The target is a MoaD/ThiS family protein from Alphaproteobacteria.

Target sequence: MNLRVSFMGITSSLTGTRELALQIPDTTTLRGLLDDLEQRYGPEFGQRVYRNAKPPRLLQMCTRIFINGNMVDDSALDEILPPPEDGGEYPDVLVFILPAATGG

Starting nanobody, numbered sequentially along the chain: QVQLVESGGGSVQAGGSLRLSCAASGYTDSIIFMAWFRQAPGKGDERVAVILTLNGNANYADSVKGRFTISQDNAKNTVYLQMNSLKPEDTALYYCASITDLSGDGGYDNWGQGTQVTVSS

Folding the sequences together gives this model.
Amino acid sequence: MNLRVSFMGITSSLTGTRELALQIPDTTTLRGLLDDLEQRYGPEFGQRVYRNAKPPRLLQMCTRIFINGNMVDDSALDEILPPPEDGGEYPDVLVFILPAATGG
Amino acid sequence: QVQLVESGGGSVQAGGSLRLSCAASGYTDSIIFMAWFRQAPGKGDERVAVILTLNGNANYADSVKGRFTISQDNAKNTVYLQMNSLKPEDTALYYCASITDLSGDGGYDNWGQGTQVTVSS
């Protein structure tokens, strides 16, 4: 399946891009995607997105992931990513970290 | 804060078209998503369209695919809903909502008051 991954703020800085287009297996889970992104962009990406180094890895409290405009939580990590709607456009996954600004 | 004001609602015959606008003001740089919802009498809320403001990627409810188009004009902080081939079942209060980077739970944190769309047969 085709997938668009979007990055904002810190994740844009860690990856050096706002957007990544991927061709992935139809059986890819959200965890599989995030682990692949960690492999591509290095351990700092994984450390900012996940709060654990060992399985089961859970999302940082400040991590926000939106799939097709719907926020998801830890329960979605092992769910298969939704297929392209209408057989044309691919799903979009935003990986965002809340700003850690002046203590907020 | 973000304030959202809808316009463009009205009455139209089945098969007609309308274009709704949602103007955002305030801390508009914080907006991540803009969405259109509708509430028909006796039914729950339905998100009909959503747009990621960063790149314009849009998603639609199955009930409106191919008939409705969400778009944005970031210079005007405005999103639009172009509604074509309208049906009586599209009759609803249409309202926009936003998700900002200040939303603690990642949910919609700003809502408009809505604009009525009435489609007669």
């Amino acid at each position: 399946m085709n997938l668009r991954v979007s990055f904002m703020g810190i994740t844009s800085s860690l990856t050096g891009t706002r957007e990544l287009a991927l061709q992935i297996p139809d059986t890819t889970t959200l965890r599989g995607l995030l682990d692949d992104l960690e492999q591509r962009y290095g351990p700092e990406f994984g450390q900012r997105v996940y709060r654990n180094a060992k399985p089961p890895r859970l999302l940082q409290m400040c991590t926000r992931i939106f799939i097709n405009g719907n926020m998801v939580d830890d329960s979605a990590l092992d769910e298969i990513l939704p297929p392209p709607e209408d057989g044309g456009e691919y799903p979009d996954v935003l990986v965002f970290i809340l700003p850690a600004a002046t203590g907020g | 804060q973000v304030q959202l004001v809808e316009s463009g609602g009205g009455s139209v015959q089945a098969g007609g078209s309308l274009r709704l606008s949602c103007a955002a003001s305030g801390y508009t740089d914080s907006i991540i998503f803009m969405a259109w919802f509708r509430q028909a009498p006796g039914k729950g809320d339905e998100r009909v369209a959503v747009i990621l403001t960063l790149n314009g990627n849009a998603n639609y409810a199955d009930s409106v695919k191919g008939r409705f188009t969400i778009s944005q004009d970031n210079a005007k902080n405005t999103v639009y809903l172009q509604m074509n081939s309208l049906k009586p079942e599209d009759t609803a209060l249409y309202y926009c909502a936003s998700i900002t980077d200040l939303s603690g739970d990642g949910g919609y944190d700003n809502w408009g008051q809505g604009t009525q769309v009435t489609v007669s047969s």

All structures and outcomes here are computed predictions, and none has been confirmed by experiment.

Problem: What does N59H, in the binder's CDR2, do to the starting design?

Solution: Predicted affinity increases, and this mutant becomes the baseline. N59 both packs against the target's N68 and hydrogen-bonds to it, while H59 keeps only the packing. The imidazole ring may fit this polar loop better, but the contacts alone do not explain the gain.

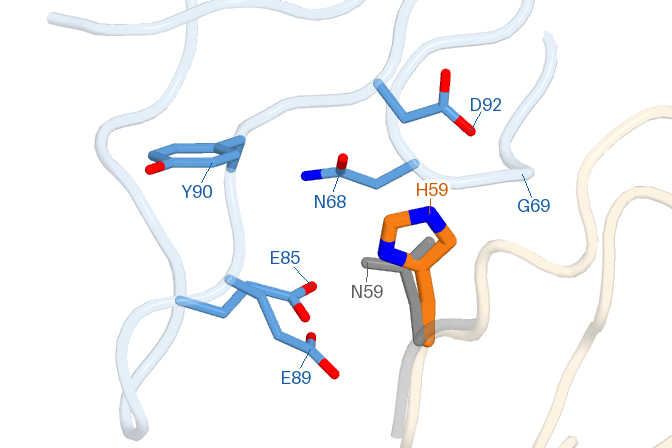
N59H near target N68, G69 and E85, with the old side chain in gray, the new one in orange and target residues in blue. Throughout, dashed lines are the polar contacts of just the one model drawn; the discussion ignores those that don't recur across predictions.

Problem: How does the baseline respond to L52V/H59Y, both in CDR2?

Solution: Predicted affinity decreases sharply, and the nanobody cannot be placed with confidence. In the baseline, L52 grazes the target's S6, D92 and L94, and H59 rests on target N68. Either the shorter valine or the larger tyrosine could be responsible.

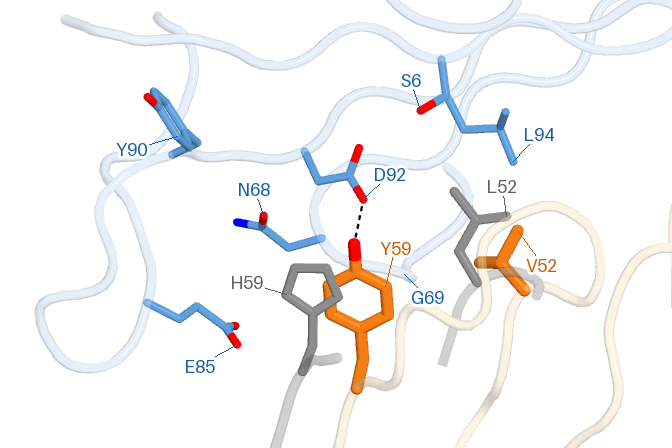
L52V/H59Y with target S6, N68, D92 and L94.

Problem: What happens with the CDR2 pair V50T/H59K?

Solution: There is a large decrease in predicted affinity, with no reliable pose. V50 lies at the fringe of the target's N68 and G69, and threonine adds a hydroxyl there. Lysine exchanges the ring against target N68 for a flexible, charged chain. Their effects cannot be separated, and the baseline stands.

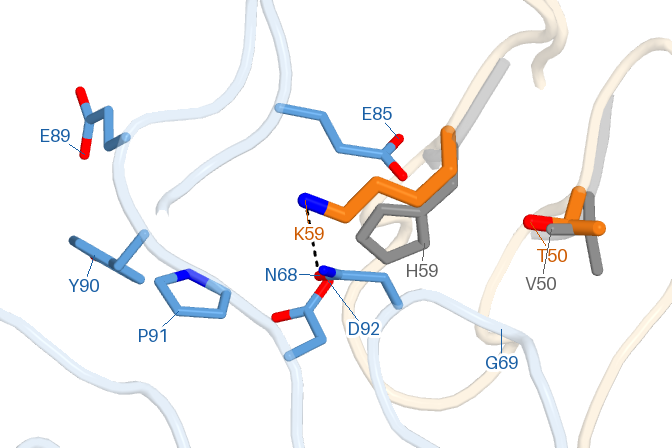
V50T/H59K near target N68, G69 and E85.

Problem: What is the effect of F33V in CDR1?

Solution: Predicted affinity decreases steeply, leaving the binding mode uncertain. The binder's F33 packs against target F66, G69 and L94, a largely nonpolar patch. Valine is also hydrophobic, but probably too short to cover the surface that the ring does.

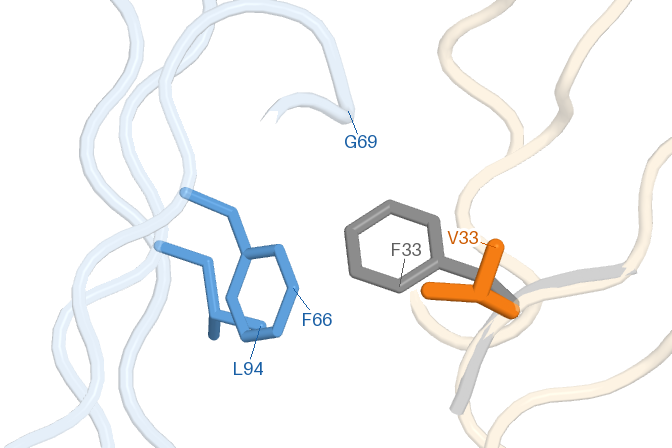
F33V, drawn on the baseline's pose, with target F66, G69 and L94.

Problem: How does V50Y in CDR2 fare?

Solution: It brings a large decrease in predicted affinity, and no dependable complex emerges. V50 only brushes the target's N68 and G69, but light contact need not mean spare room. Tyrosine may crowd that loop or disturb neighboring binder side chains.

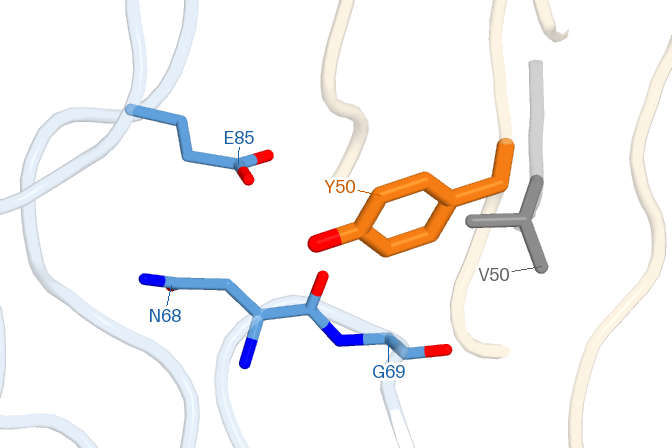
V50Y near target N68, G69 and E85.

Problem: What follows from combining F33V in CDR1 with L54E in CDR2?

Solution: Predicted affinity decreases greatly, and the pose is unresolved. L54 lies against the target's R18, so glutamate could in principle form a salt bridge. However, F33V alone already has this outcome, presumably by uncovering target F66 and L94, so the mutant says little about E54.

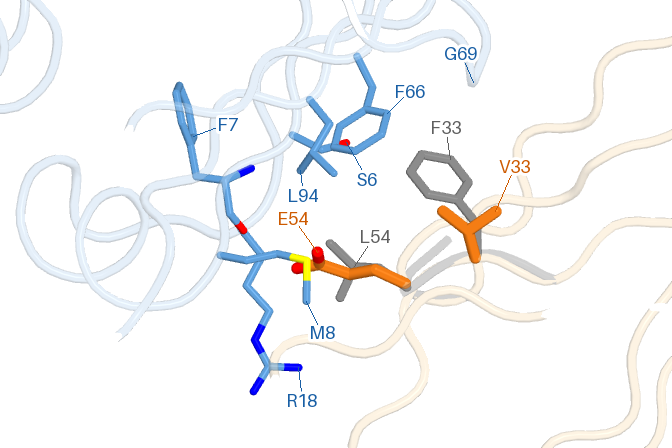
F33V/L54E, drawn on the baseline's pose, with target R18, F66, G69 and L94.

Problem: What does S103M/G104Q do in CDR3?

Solution: Predicted affinity increases, and both replacements join N59H in the baseline. S103 hardly reaches the target's L98, whereas M103 packs against target R64, F66, F96 and L98. Q104 keeps the backbone hydrogen bond that G104 makes to target R64. The new nonpolar packing is the likelier cause, although this pair alone cannot establish that.

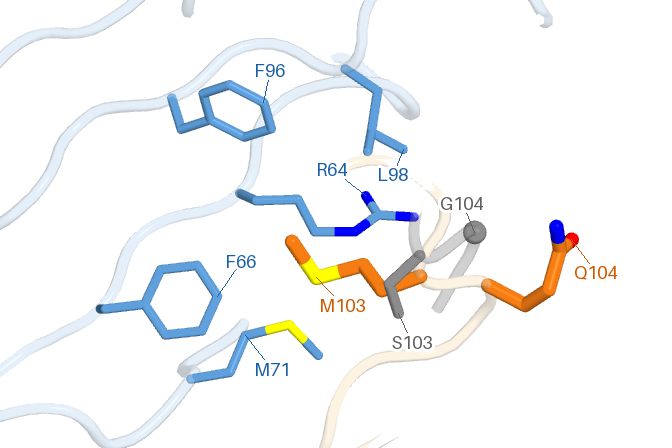
S103M/G104Q with target R64, F66, F96 and L98.

Problem: How does the binder respond to F33M in CDR1?

Solution: A large decrease in predicted affinity follows, without a trustworthy pose. Methionine is longer than valine and still nonpolar, yet it does not substitute for F33 against the target's F66, G69 and L94. This suggests that the patch needs a flat, rigid ring as well as hydrophobicity.

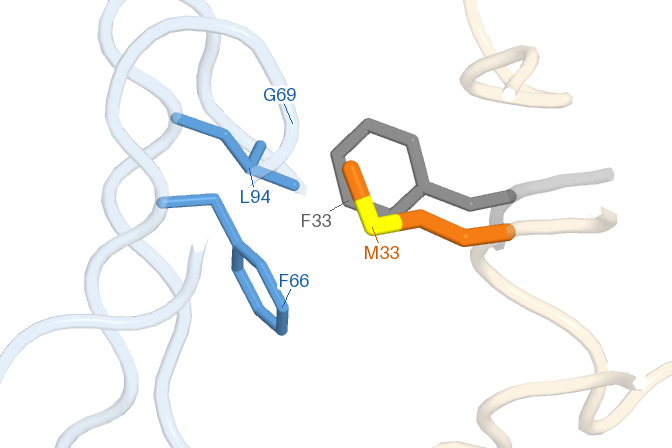
F33M with target F66, G69 and L94.

Problem: What comes of L54M in CDR2?

Solution: The replacement increases predicted affinity and is carried into the baseline. L54 packs only against the target's R18, while M54 keeps that contact and extends to target S6 and M8. An unbranched, flexible chain appears able to settle along more of this surface.

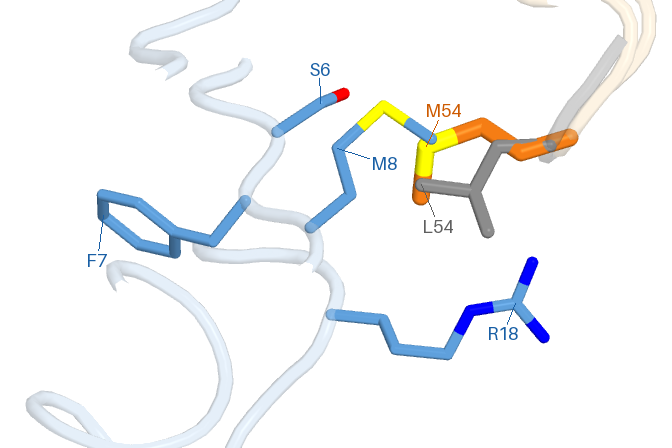
L54M with target S6, M8 and R18.

Problem: What does M54F do at the same position?

Solution: Predicted affinity decreases, so M54 stays. F54 meets the same target residues, S6, M8 and R18, so the identity of its partners does not explain the loss. A rigid ring may simply conform to them less well than methionine.

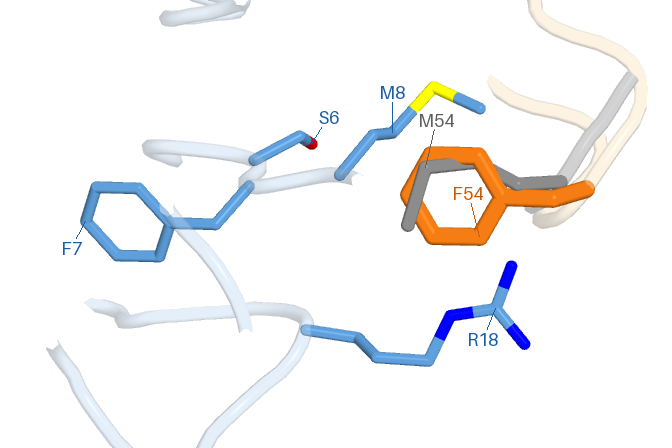
M54F with target S6, M8 and R18.

Problem: What is the effect of D101A in CDR3?

Solution: Predicted affinity is essentially unchanged, and the baseline keeps D101. Aspartate packs against the target's F96 and P99, whereas alanine only skims these and target L98. Either that packing contributes little, or removing a charge beside nonpolar residues offsets its loss.

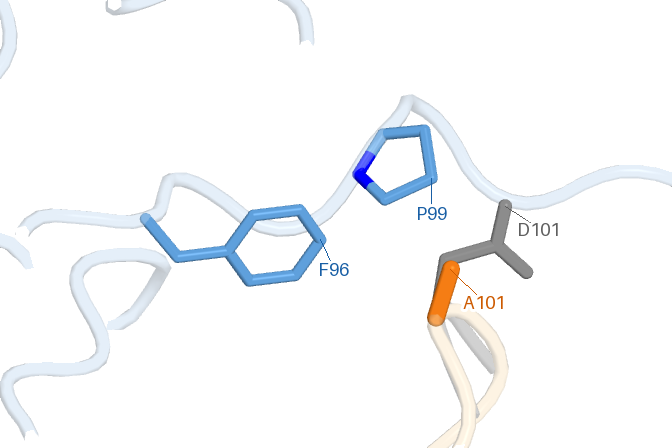
D101A with target F96 and P99.

Problem: How does L52V/D105Y, spanning CDR2 and CDR3, compare with the baseline?

Solution: Predicted affinity decreases sharply, and no convincing pose is found. L52 lightly touches the target's S6, D92 and L94, and D105 sits at the edge of target R64 and M71. Both mutants containing L52V fare badly, which casts suspicion on it, but it is never tested alone. Trading an acid near target R64 for a bulky ring could also be costly.

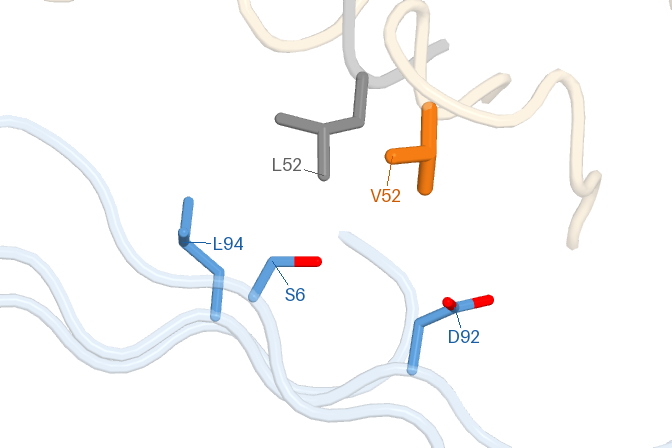
The L52V replacement with target S6, D92 and L94.

Problem: What happens when M103S restores the original CDR3 serine while Q104 remains?

Solution: Predicted affinity decreases, and M103 is retained. Serine gives up the packing against target R64, F66, F96 and L98, making only glancing contact with R64 and L98. The binder's Q104 regains a backbone hydrogen bond to target R64, absent from the current baseline, but this does not compensate. The reversal shows that methionine itself contributes.

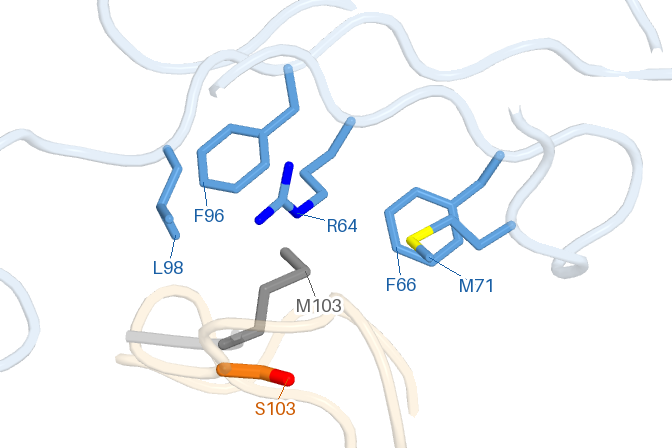
M103S with target R64, F66, F96 and L98.

Problem: What does F33Y do in CDR1?

Solution: Predicted affinity holds about level, and the baseline keeps F33. Tyrosine covers the target's F66, G69 and L94 just as phenylalanine does, supporting the idea that the aromatic ring is what matters. Elsewhere, packing is lost between binder N57 and target D92, and between binder D101 and target P99, with no evident net cost.

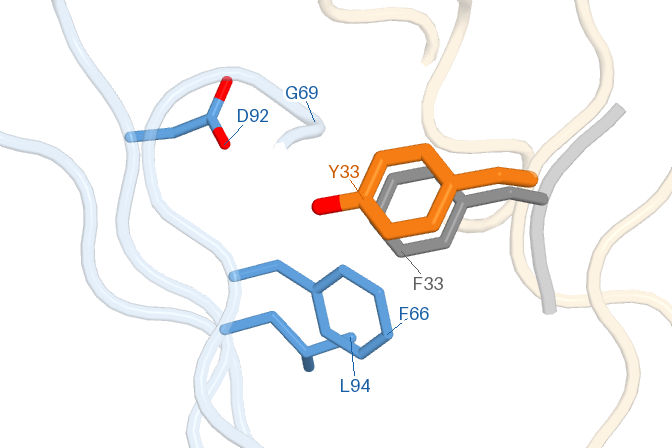
F33Y with target F66, G69, D92 and L94.

Problem: What results from F33K/H59A, in CDR1 and CDR2?

Solution: The decrease in predicted affinity is large, and the binder's placement becomes uncertain. Lysine puts a charge where F33 meets the target's F66, G69 and L94, while alanine removes the ring resting on target N68. The earlier nonaromatic replacements of F33 make lysine a likely culprit, though H59A may contribute.

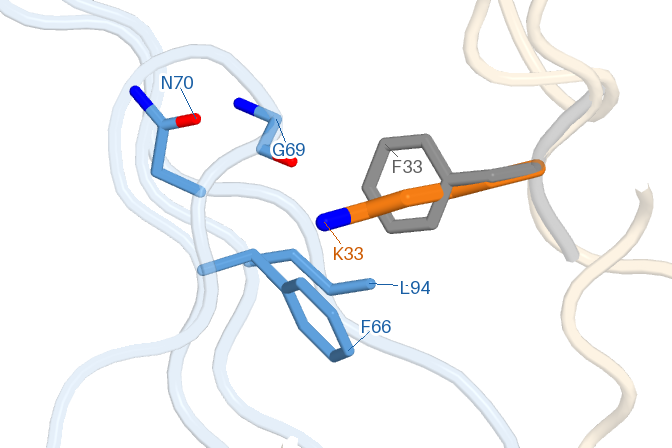
The F33K replacement, drawn on the baseline's pose, with target F66, G69 and L94.

Problem: How does M103L in CDR3 fare?

Solution: Predicted affinity decreases greatly. Leucine loses methionine's packing against target R64, F66 and F96 and is left just grazing target L98. The binder's N57 also loses its hydrogen bond and packing with target R4. A branched chain may fit poorly here and shift the wider interface, which could explain why leucine costs more than serine.

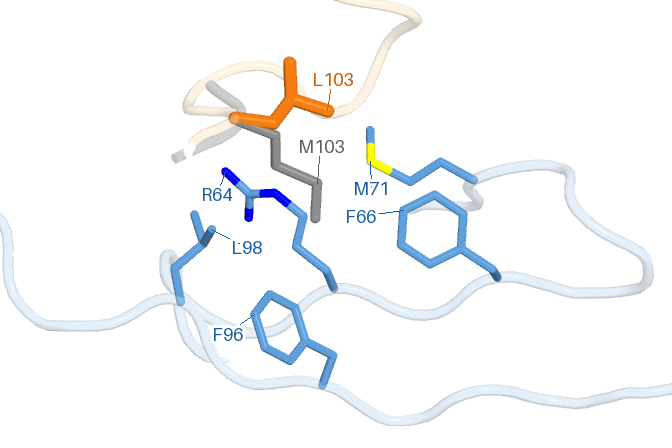
M103L with target R64, F66, F96 and L98.

The best design overall is L54M/N59H/S103M/G104Q. Its predicted affinity is far higher than that of the starting nanobody, and its interface is modelled with moderate confidence.

Final sequence: QVQLVESGGGSVQAGGSLRLSCAASGYTDSIIFMAWFRQAPGKGDERVAVILTMNGNAHYADSVKGRFTISQDNAKNTVYLQMNSLKPEDTALYYCASITDLMQDGGYDNWGQGTQVTVSS

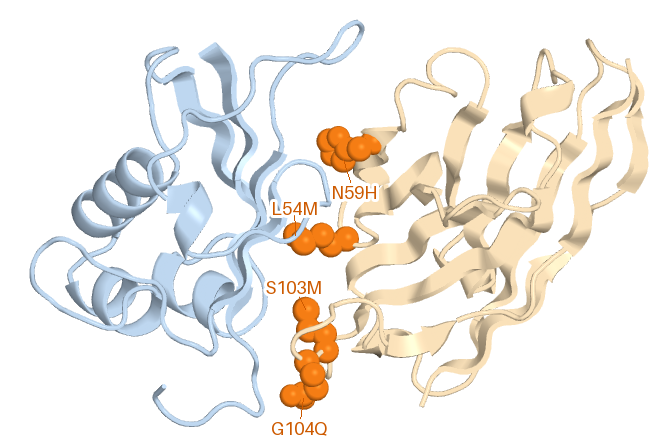
The whole final complex, with the target in pale blue, the binder in pale orange and side chains that differ from the start as orange spheres.

The predictions favor a binder that covers the nonpolar surface of the target's strands with side chains of the right shape. Binder position 33 needs an aromatic ring, phenylalanine or tyrosine, against target F66, G69 and L94. Position 103 favors methionine reaching across target R64, F66, F96 and L98. Position 54 also favors methionine, along target S6, M8 and R18, and position 59 prefers histidine to asparagine beside target N68.

Other contacts in the final model are untested by replacement. Binder I32 packs against target M8 and F96, and binder I99 against target F66. Hydrogen bonds link binder R47 to target G69 and N70, binder N55 to target S6, and binder N57 to target R4 and D92. Binder position 101 tolerates alanine, and the separate value of Q104 is unknown.

The predictions argue against nonaromatic residues at binder position 33, tyrosine at 50, phenylalanine at 54, and serine or leucine at 103. L52V also warrants caution, though it appears only in pairs. On this target, reach and shape seem to matter more than hydrophobicity alone.